The starting design is an antibody Fv against a UspA domain-containing protein from Halobacteria. Its heavy-chain CDR-H2 lies along a target helix, CDR-H3 reaches a neighbouring strand, and the light chain faces an acidic patch. All structures and outcomes here are predictions, with no binding measurements behind them.

Target sequence: MIVAAVGESDRSEQVVAEADALADAFDEETHVVHVLSPMEARKIEQNATESSTMELDDDPDDGEGAAQKIAAAATVGSGATPVGLVGKASERIIAYADEHDARYVVVGKRKRSPTGKAVFGSVTQSVLLNADQPVLSVM

Starting design: VH: QVQLVQSGAEVKKPGASVKVSCKAFGYTSTNDAMHWVRQAPGQGLEWVGWILIKSGYTRYAQKFQGRVTMTRDTSISTAYMELSRLRSDDTAVYYCARSNSYSYFTLYSWGQGTMVTVSS VL: DIQMTQSPSSVSASVGDRVTIACQASQYIHSLLNWYQQRPGKAPQLLIYKASNLQSGVPSRFSGSGSGTDFTLTINSLQPEDFATYYCQQYKDQPLTFGGGTKLEIK

Modelled complex:
């Protein structure tokens, strides 16, 4: 399978598209992964408990559920599997890829710095340095 | 294995709503998805939509958008599909079908079906 | 939406025969196709996932093949319990779509 790591950037569409292209080429499936920090997950859980829309669901969102919703939104028009995780993003992405024997991990870059140079985010750089799988960075 | 047990048959008038339940037994993961698929008498299978059990995230086929609502209650391992503004062509058997996080669109376990009849 | 066309719509065969059912997608779906069996009055059951993988508990007389747009379900040595309707289902894109079904009748 192919892991597509998506975040808050406008690169999520391109990351999913490249992951789908690899999955197509290898006749494999795409898993779209989003990771929330423990802090973000707690904040979302607090807001969901206070929201009237949660009265229509018998379960409040937990952090993994909220992360999964973000991943699912990035799968629009795709048959890819949405995955939500909580923790340190690079560590969770790498662990997920290892557990599922991913062929590739696809990541996006951050925006350009004020000087116009392309800058890798800390998550992307850590995945590039530490993943055992080939990593495709979408610039 | 997961066994899915659905609520009983329903007879409704045009314009009414119906809510079908699907309870899972042997349930082992909230990372699963529940799909709803309908079959009109003597016809093929039609996908209605799905719900992610953990998050409650839903996506519906376009023809049902605005008329269908899928929900779940993980405390009792039960998923629900509500279809509103019923028409005679909504007469069908409605199945729940379950998938897991390794293949969300492979429907490996099915409920027994719930007949919904819409007649004047 | 991806349209799935099954052929034949029905087939009559004898116990012990080899039966082949075709499914064609309106666009390239790679191997993202499942097969289901529906016996009369019963819910569908998964037979084959991802074009060629036999679901646990399914007899080895069933096999699936194909990739891209053209797929085949084969039943070797047909048994009386194989009297059913068979559906293919794509999952390349949403909405999920099924073939129109193939009704297998035992002579």
């Amino acid at each position: 399978m192919i892991v597509a790591a998506v975040g808050e950037s406008d690169r999520s569409e391109q990351v999913v598209a490249e992951a789908d292209a690899l999955a197509d080429a290898f006749d494999e499936e795409t898993h779209v992964v989003h990771v929330l920090s423990p802090m973000e997950a707690r904040k979302i859980e607090q807001n969901a408990t206070e929201s009237s829309t949660m009265e229509l669901d018998d379960d409040p969102d937990d952090g993994e559920g909220a992360a999964q919703k973000i991943a699912a939104a990035a799968t629009v028009g795709s048959g890819a599997t949405p995955v939500g995780l909580v923790g340190k993003a690079s560590e969770r992405i790498i662990a997920y890829a290892d557990e599922h024997d991913a062929r590739y991990v696809v990541v996006g870059k951050r925006k350009r710095s004020p000087t116009g140079k392309a800058v890798f985010g800390s998550v992307t750089q850590s995945v590039l340095l530490n993943a055992d799988q080939p990593v495709l960075s979408v610039m | 294995q997961v066994q899915l047990v659905q609520s009983g048959a329903e007879v409704k008038k045009p314009g009414a709503s119906v809510k079908v339940s699907c309870k899972a037994f042997g349930y082992t993961s909230t990372n699963d998805a529940m799909h709803w698929v309908r079959q009109a008498p003597g016809q093929g299978l039609e996908w209605v939509g799905w719900i992610l059990i953990k998050s409650g995230y839903t996506r519906y086929a376009q023809k049902f958008q605005g008329r269908v609502t899928m929900t779940r209650d993980t405390s009792i391992s039960t998923a629900y599909m509500e279809l509103s503004r019923l028409r005679s062509d909504d007469t069908a058997v409605y199945y729940c079908a379950r998938s897991n996080s390794y293949s969300y669109f492979t429907l490996y376990s099915w409920g027994q079906g719930t007949m919904v009849t819409v007649s004047s | 939406d991806i349209q799935m066309t099954q052929s034949p719509s029905s087939v009559s065969a004898s116990v012990g025969d080899r039966v082949t059912i075709a499914c064609q997608a309106s666009q390239y779906i790679h191997s993202l196709l499942n097969w289901y069996q529906q016996r009369p009055g019963k819910a569908p059951q998964l037979l084959i996932y991802k074009a060629s993988n036999l679901q646990s508990g399914v007899p080895s007389r069933f096999s699936g093949s194909g990739s891209g747009t053209d797929f085949t379900l084969t039943i070797n040595s047909l048994q009386p319990e194989d009297f059913a309707t068979y559906y293919c289902q794509q999952y390349k894109d949403q909405p999920l779509t099924f073939g129109g079904g193939t009704k297998l009748e035992i002579k």

Numbering runs sequentially along each chain, rather than by an antibody scheme.

## Variant 1: heavy-chain S55T and F105I

Heavy-chain S55 rests against target G65 and K69, with a backbone hydrogen bond to K69, while heavy-chain F105 lies on target G79. In this binder, the pair is predicted to reduce binding and is dropped. No reliable pose emerges to show which replacement is responsible.

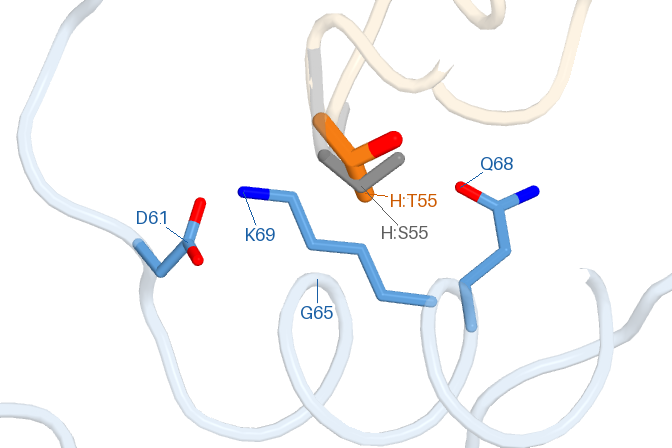
Heavy-chain S55T near target G65, Q68 and K69, with the old side chain gray, the new one orange and target residues blue. Throughout, dashed lines are the polar contacts of just the one model drawn; a bond that most other predictions lack is treated as absent in the text.

## Variant 2: heavy-chain R59E and light-chain K92S

Heavy-chain R59 touches target V76, and light-chain K92 bonds backbone to backbone with target G79. Following these replacements, the target is expected to be bound worse than by the starting design, which stays. The pose is uncertain, though losing positive charge may be unhelpful against so acidic a target.

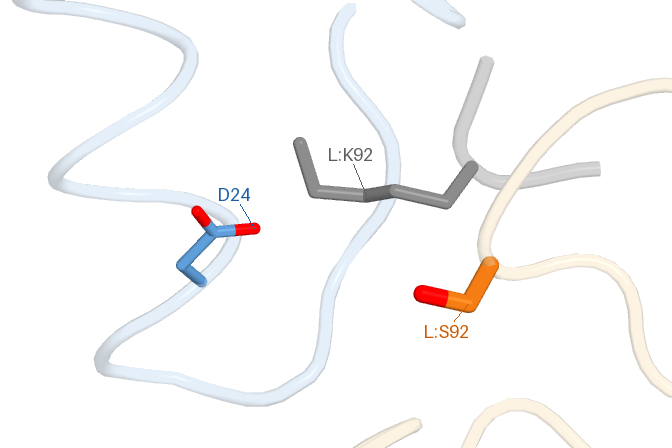
Light-chain K92S with target D24.

## Variant 3: heavy-chain L52M and K54S, light-chain L32F

Heavy-chain L52 contacts target Q68 and P82, heavy-chain K54 forms a salt bridge with target E64, and light-chain L32 grazes target E29. The model says these replacements weaken the interface, so none is kept. Serine cannot make the salt bridge, but without a dependable pose that explanation is tentative.

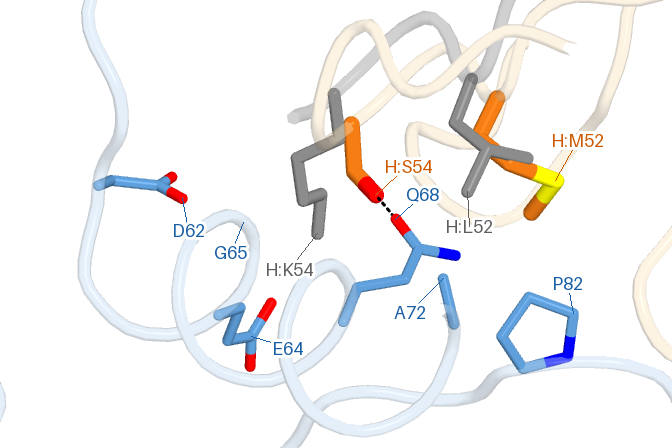
Heavy-chain K54S and L52M with target E64, Q68 and P82.

## Variant 4: light-chain H30R

Light-chain H30, in CDR-L1, touches and hydrogen-bonds to target D24. The bottom line on H30R is greatly improved predicted binding, making this the best design so far.

Arginine forms salt bridges with target D20 and D24, bonds to the backbones of D20 and E28, and lies against A23 and D27. Its reach and dependable positive charge probably suit this acidic cluster better than the shorter, mostly neutral histidine.

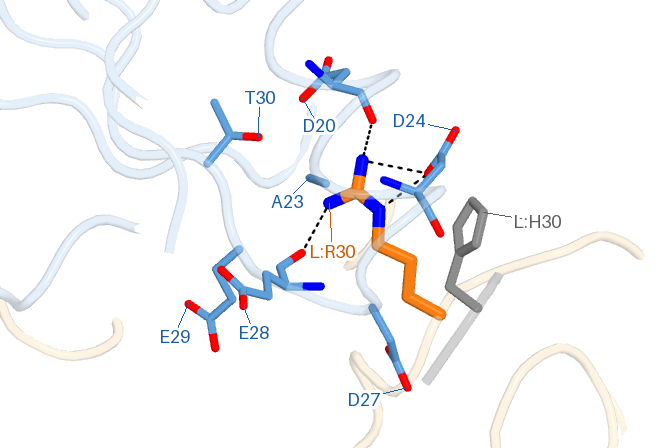
Light-chain H30R with target D20, D24, D27 and E28.

## Variant 5: heavy-chain Y104G and F105N, light-chain Y28F

In CDR-H3, heavy-chain Y104 hydrogen-bonds to target Q68 and covers T81 and P82, while heavy-chain F105 meets target G79. Light-chain Y28 touches target D24 and bonds to its backbone. In this binder, the combination boosts predicted binding, and all three are carried forward.

Heavy-chain N105 now hydrogen-bonds to the target G79 backbone, heavy-chain G104 makes little contact, and light-chain F28 still touches target D24. Heavy-chain S55 shifts its bonding from target K69 to Q68. A polar side chain may suit the exposed backbone at G79, but no replacement can be credited alone.

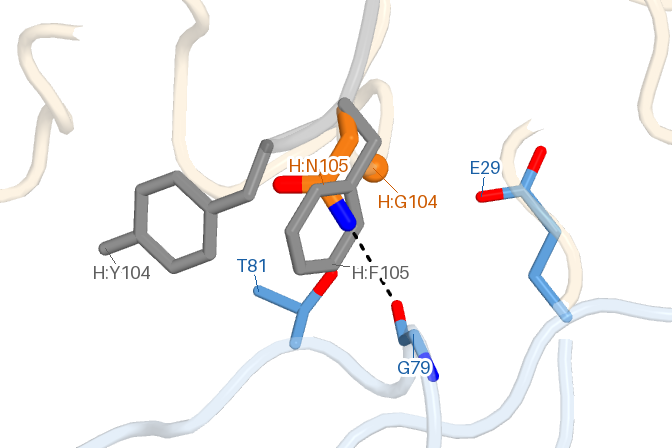
Heavy-chain Y104G and F105N with target E29, G79 and T81, the old binder overlaid on the new pose.

## Variant 6: heavy-chain L52I and light-chain D93N

Heavy-chain L52 spans target Q68 and P82, while light-chain D93 skims the target's G77–G79 loop. Following these replacements, predicted binding is worse than in the best design so far, and both are dropped.

Isoleucine keeps target Q68 but loses P82, and heavy-chain S55 loses its bonds to Q68. Asparagine still only skims the loop, so isoleucine's branching near the backbone is the likelier cause.

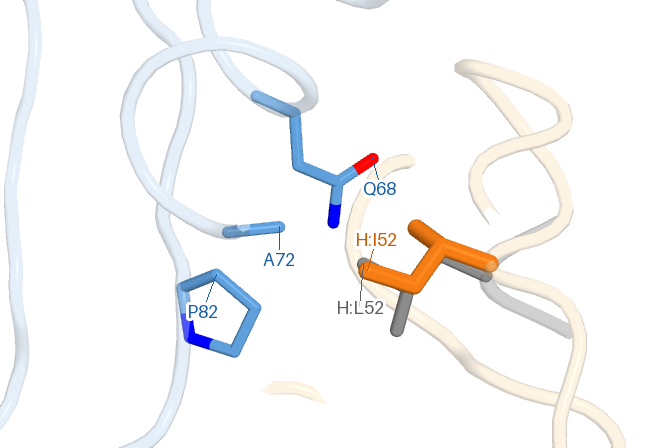
Heavy-chain L52I with target Q68, A72 and P82.

## Variant 7: heavy-chain S55T and light-chain L32Y

Heavy-chain S55 hydrogen-bonds to target Q68, and light-chain L32 rests on target E29. The model says this pair greatly weakens the interface, so it is set aside.

Threonine loses Q68, and heavy-chain W50 leaves target P82, although the new tyrosine bonds to the target E28 backbone. Extra bulk at either site may disturb the fit. Both variants containing S55T fare worse, but neither isolates it.

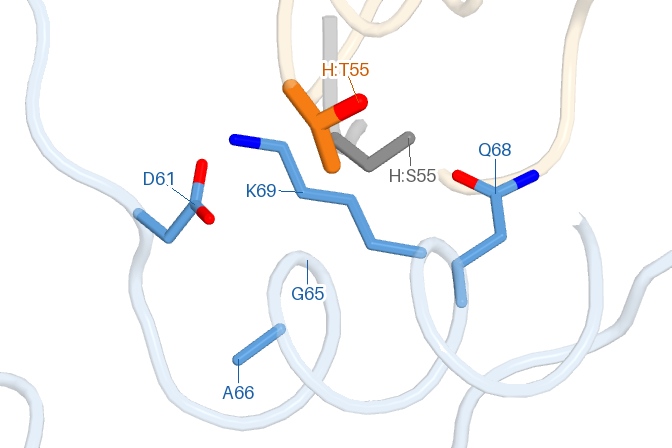
Heavy-chain S55T with target G65, Q68 and K69.

## Variant 8: heavy-chain S101D and G104Y

Heavy-chain S101 only brushes target H31, T81 and Y96, and heavy-chain G104 scarcely reaches target E29 and T81. The computed verdict is improved binding, and this becomes the best design so far.

The restored tyrosine covers target T81 and P82 and makes a backbone hydrogen bond to T81. Heavy-chain Y102 gains backbone bonds to target H31 and T81. The aspartate has no lasting contact, so it may act indirectly or simply ride along as CDR-H3 settles against the strands.

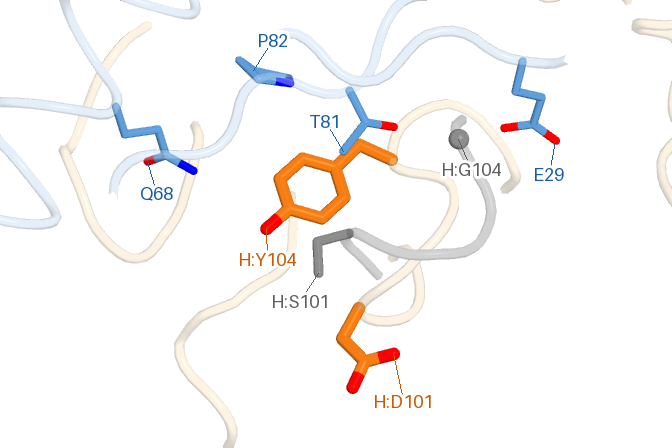
Heavy-chain G104Y and S101D with target E29, Q68, T81 and P82.

## Variant 9: light-chain D93E

Light-chain D93, in CDR-L3, sits at the fringe of target G77–G79. In this binder, D93E leaves predicted binding about the same and is not adopted. Glutamate keeps the charge and remains peripheral, and a new salt bridge from light-chain K92 to target D24 brings no evident benefit.

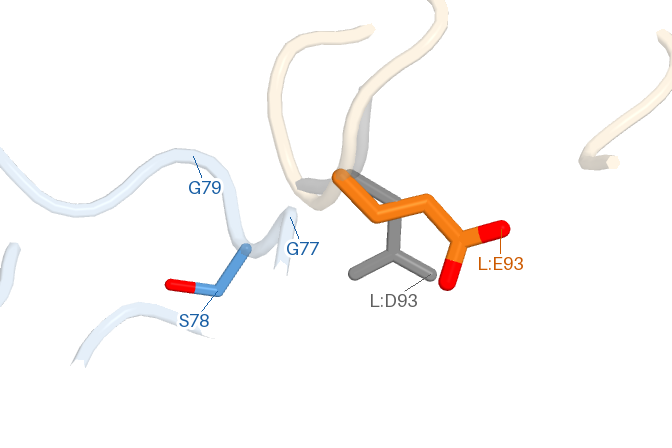
Light-chain D93E with target G77, S78 and G79.

## Variant 10: heavy-chain Y57N and light-chain Y91V

Heavy-chain Y57 lies on target K69 and A72, while light-chain Y91 touches and hydrogen-bonds to target E29. Following these replacements, the target is expected to be bound far worse, so both tyrosines stay. No trustworthy pose results, but the smaller side chains plausibly remove support from both chains at once.

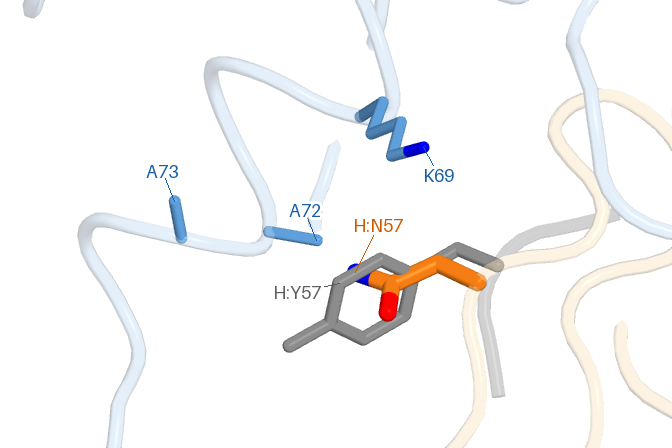
Heavy-chain Y57N with target K69, A72 and A73.

## Variant 11: heavy-chain K54G

Heavy-chain K54 lies against target E64 and G65, pairing its charge with E64. The model says K54G sharply weakens the interface, and lysine is retained.

The salt bridge disappears, heavy-chain L52 loses target P82, and heavy-chain S55 loses part of its hold on target Q68. Lysine probably anchors CDR-H2 on the helix, and glycine may also loosen the loop.

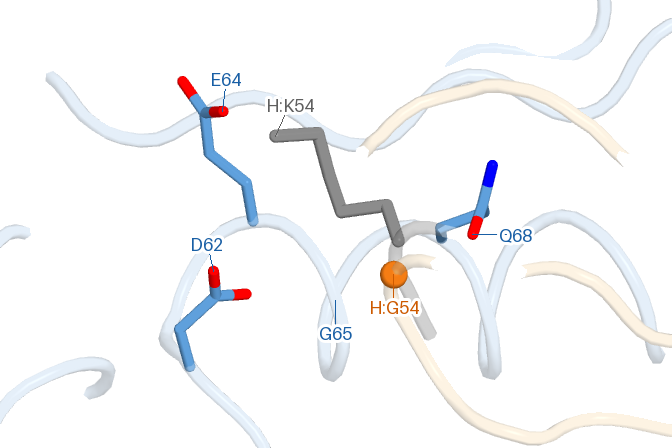
Heavy-chain K54G with target E64, G65 and Q68.

## Variant 12: light-chain L32K

Light-chain L32 now only grazes target E28 and E29. The bottom line on L32K is much poorer predicted binding, so leucine stays.

Lysine gains a salt bridge to target D24, but light-chain F28 loses D24, heavy-chain S103 loses its bond to target E29, and heavy-chain L52 leaves target P82. Variants with phenylalanine or tyrosine here also fare worse, suggesting that longer or bulkier residues disrupt their surroundings.

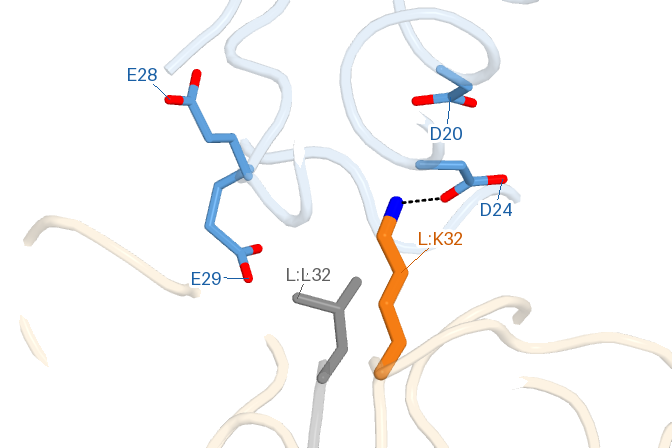
Light-chain L32K with target D24, E28 and E29.

## Variant 13: heavy-chain K54G and light-chain Q94N

Heavy-chain K54 pairs with target E64, and light-chain Q94 bonds backbone to backbone with target G77. In this binder, the replacements greatly reduce predicted binding and are discarded.

Asparagine preserves the backbone bond, whereas glycine gives up E64 and heavy-chain S55 loses target Q68. Given its effect alone, K54G likely explains the loss.

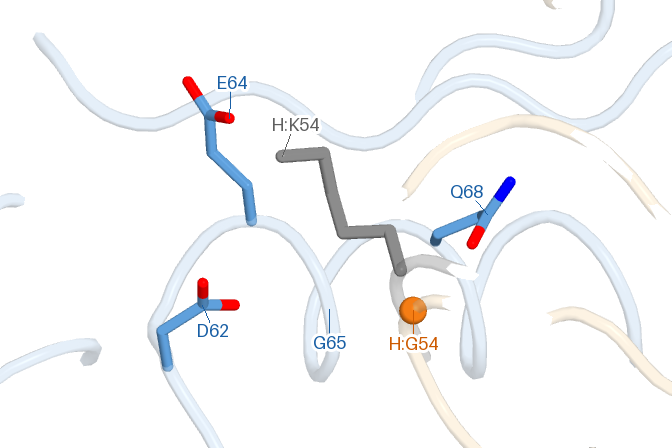
Heavy-chain K54G with target D62, E64, G65 and Q68.

## Variant 14: light-chain K50Y

Light-chain K50, in CDR-L2, hydrogen-bonds to the target D27 backbone. Following K50Y, the target is predicted to be bound about as well as by the best design so far, which stands.

Tyrosine keeps that bond, adds others to the target D27 side chain and E28 backbone, and touches E29. These gains may merely offset the loss of positive charge beside acidic residues.

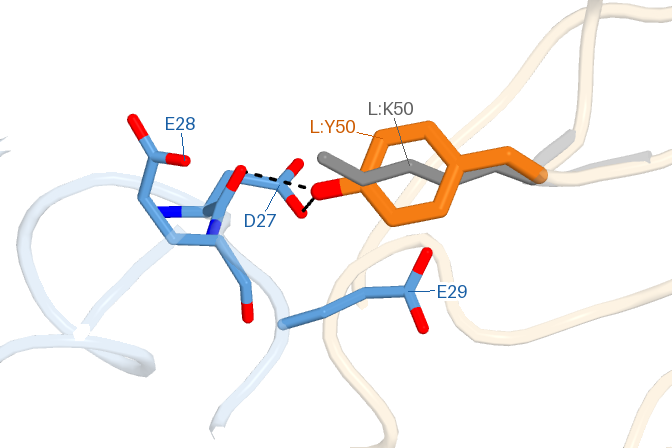
Light-chain K50Y with target D27, E28 and E29.

## Variant 15: light-chain Y91A

Light-chain Y91, in CDR-L3, both presses against and hydrogen-bonds to target E29. The model says Y91A severely weakens the interface, so it is not kept.

Alanine makes no stable contact, and heavy-chain L52, R59 and Y102 lose packing against target P82, G77 and H31, respectively. The tyrosine appears to help seat the whole Fv.

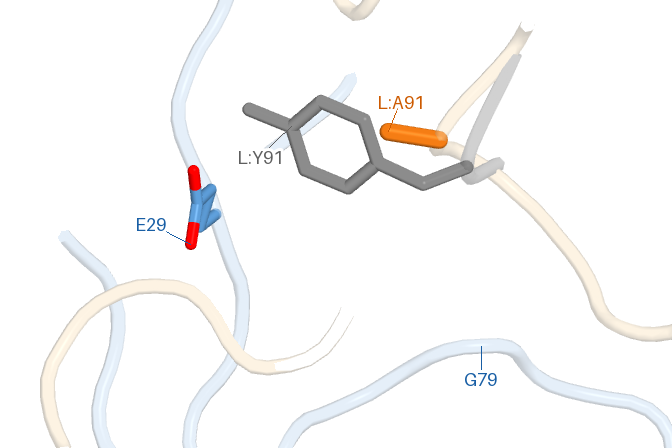
Light-chain Y91A with target E29 and G79.

## Variant 16: heavy-chain R59Q

Heavy-chain R59, in CDR-H2, touches target G77. The computed verdict on R59Q is binding essentially unaffected, and arginine stays. Glutamine only brushes target V76, suggesting that the original contact contributes little. The loss in variant 2 may therefore reflect the negative charge or the accompanying replacement.

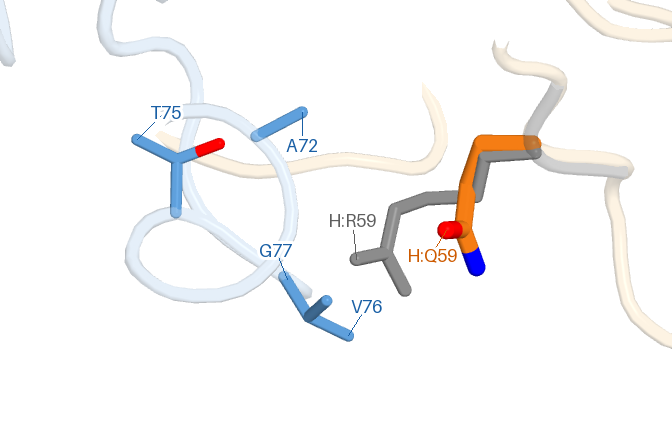
Heavy-chain R59Q with target V76 and G77.

## The final design

The best design overall is variant 8, predicted to bind far better than the start. It carries light-chain Y28F and H30R and heavy-chain S101D and F105N, with heavy-chain position 104 back at tyrosine.

Final design: VH: QVQLVQSGAEVKKPGASVKVSCKAFGYTSTNDAMHWVRQAPGQGLEWVGWILIKSGYTRYAQKFQGRVTMTRDTSISTAYMELSRLRSDDTAVYYCARSNDYSYNTLYSWGQGTMVTVSS VL: DIQMTQSPSSVSASVGDRVTIACQASQFIRSLLNWYQQRPGKAPQLLIYKASNLQSGVPSRFSGSGSGTDFTLTINSLQPEDFATYYCQQYKDQPLTFGGGTKLEIK

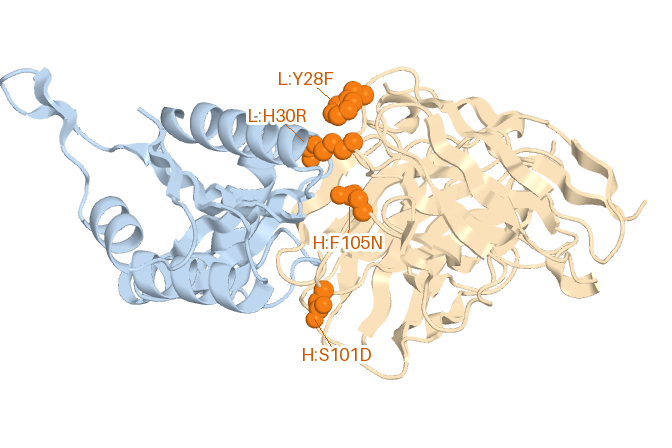
The final complex, with the target pale blue, the binder pale orange and side chains that differ from the start as orange spheres.

On the light chain, the predictions favor a long, positive arginine at 30 for target D20 and D24, a hydrogen-bonding tyrosine at 91 for target E29, and leucine at 32. On the heavy chain, they favor lysine at 54 for target E64. Evidence from combined replacements also supports heavy-chain L52, a small polar S55 and aromatic Y57 along the helix, with Y104 over the strand and N105 bonding to the target G79 backbone.

Light-chain 50 and 93 and heavy-chain 59 tolerate the single replacements tried. The predictions argue against shrinking heavy-chain K54 or light-chain Y91, and against enlarging light-chain L32 or making it positive, since even on this acidic target a new salt bridge may cost more in neighbouring contacts than it returns.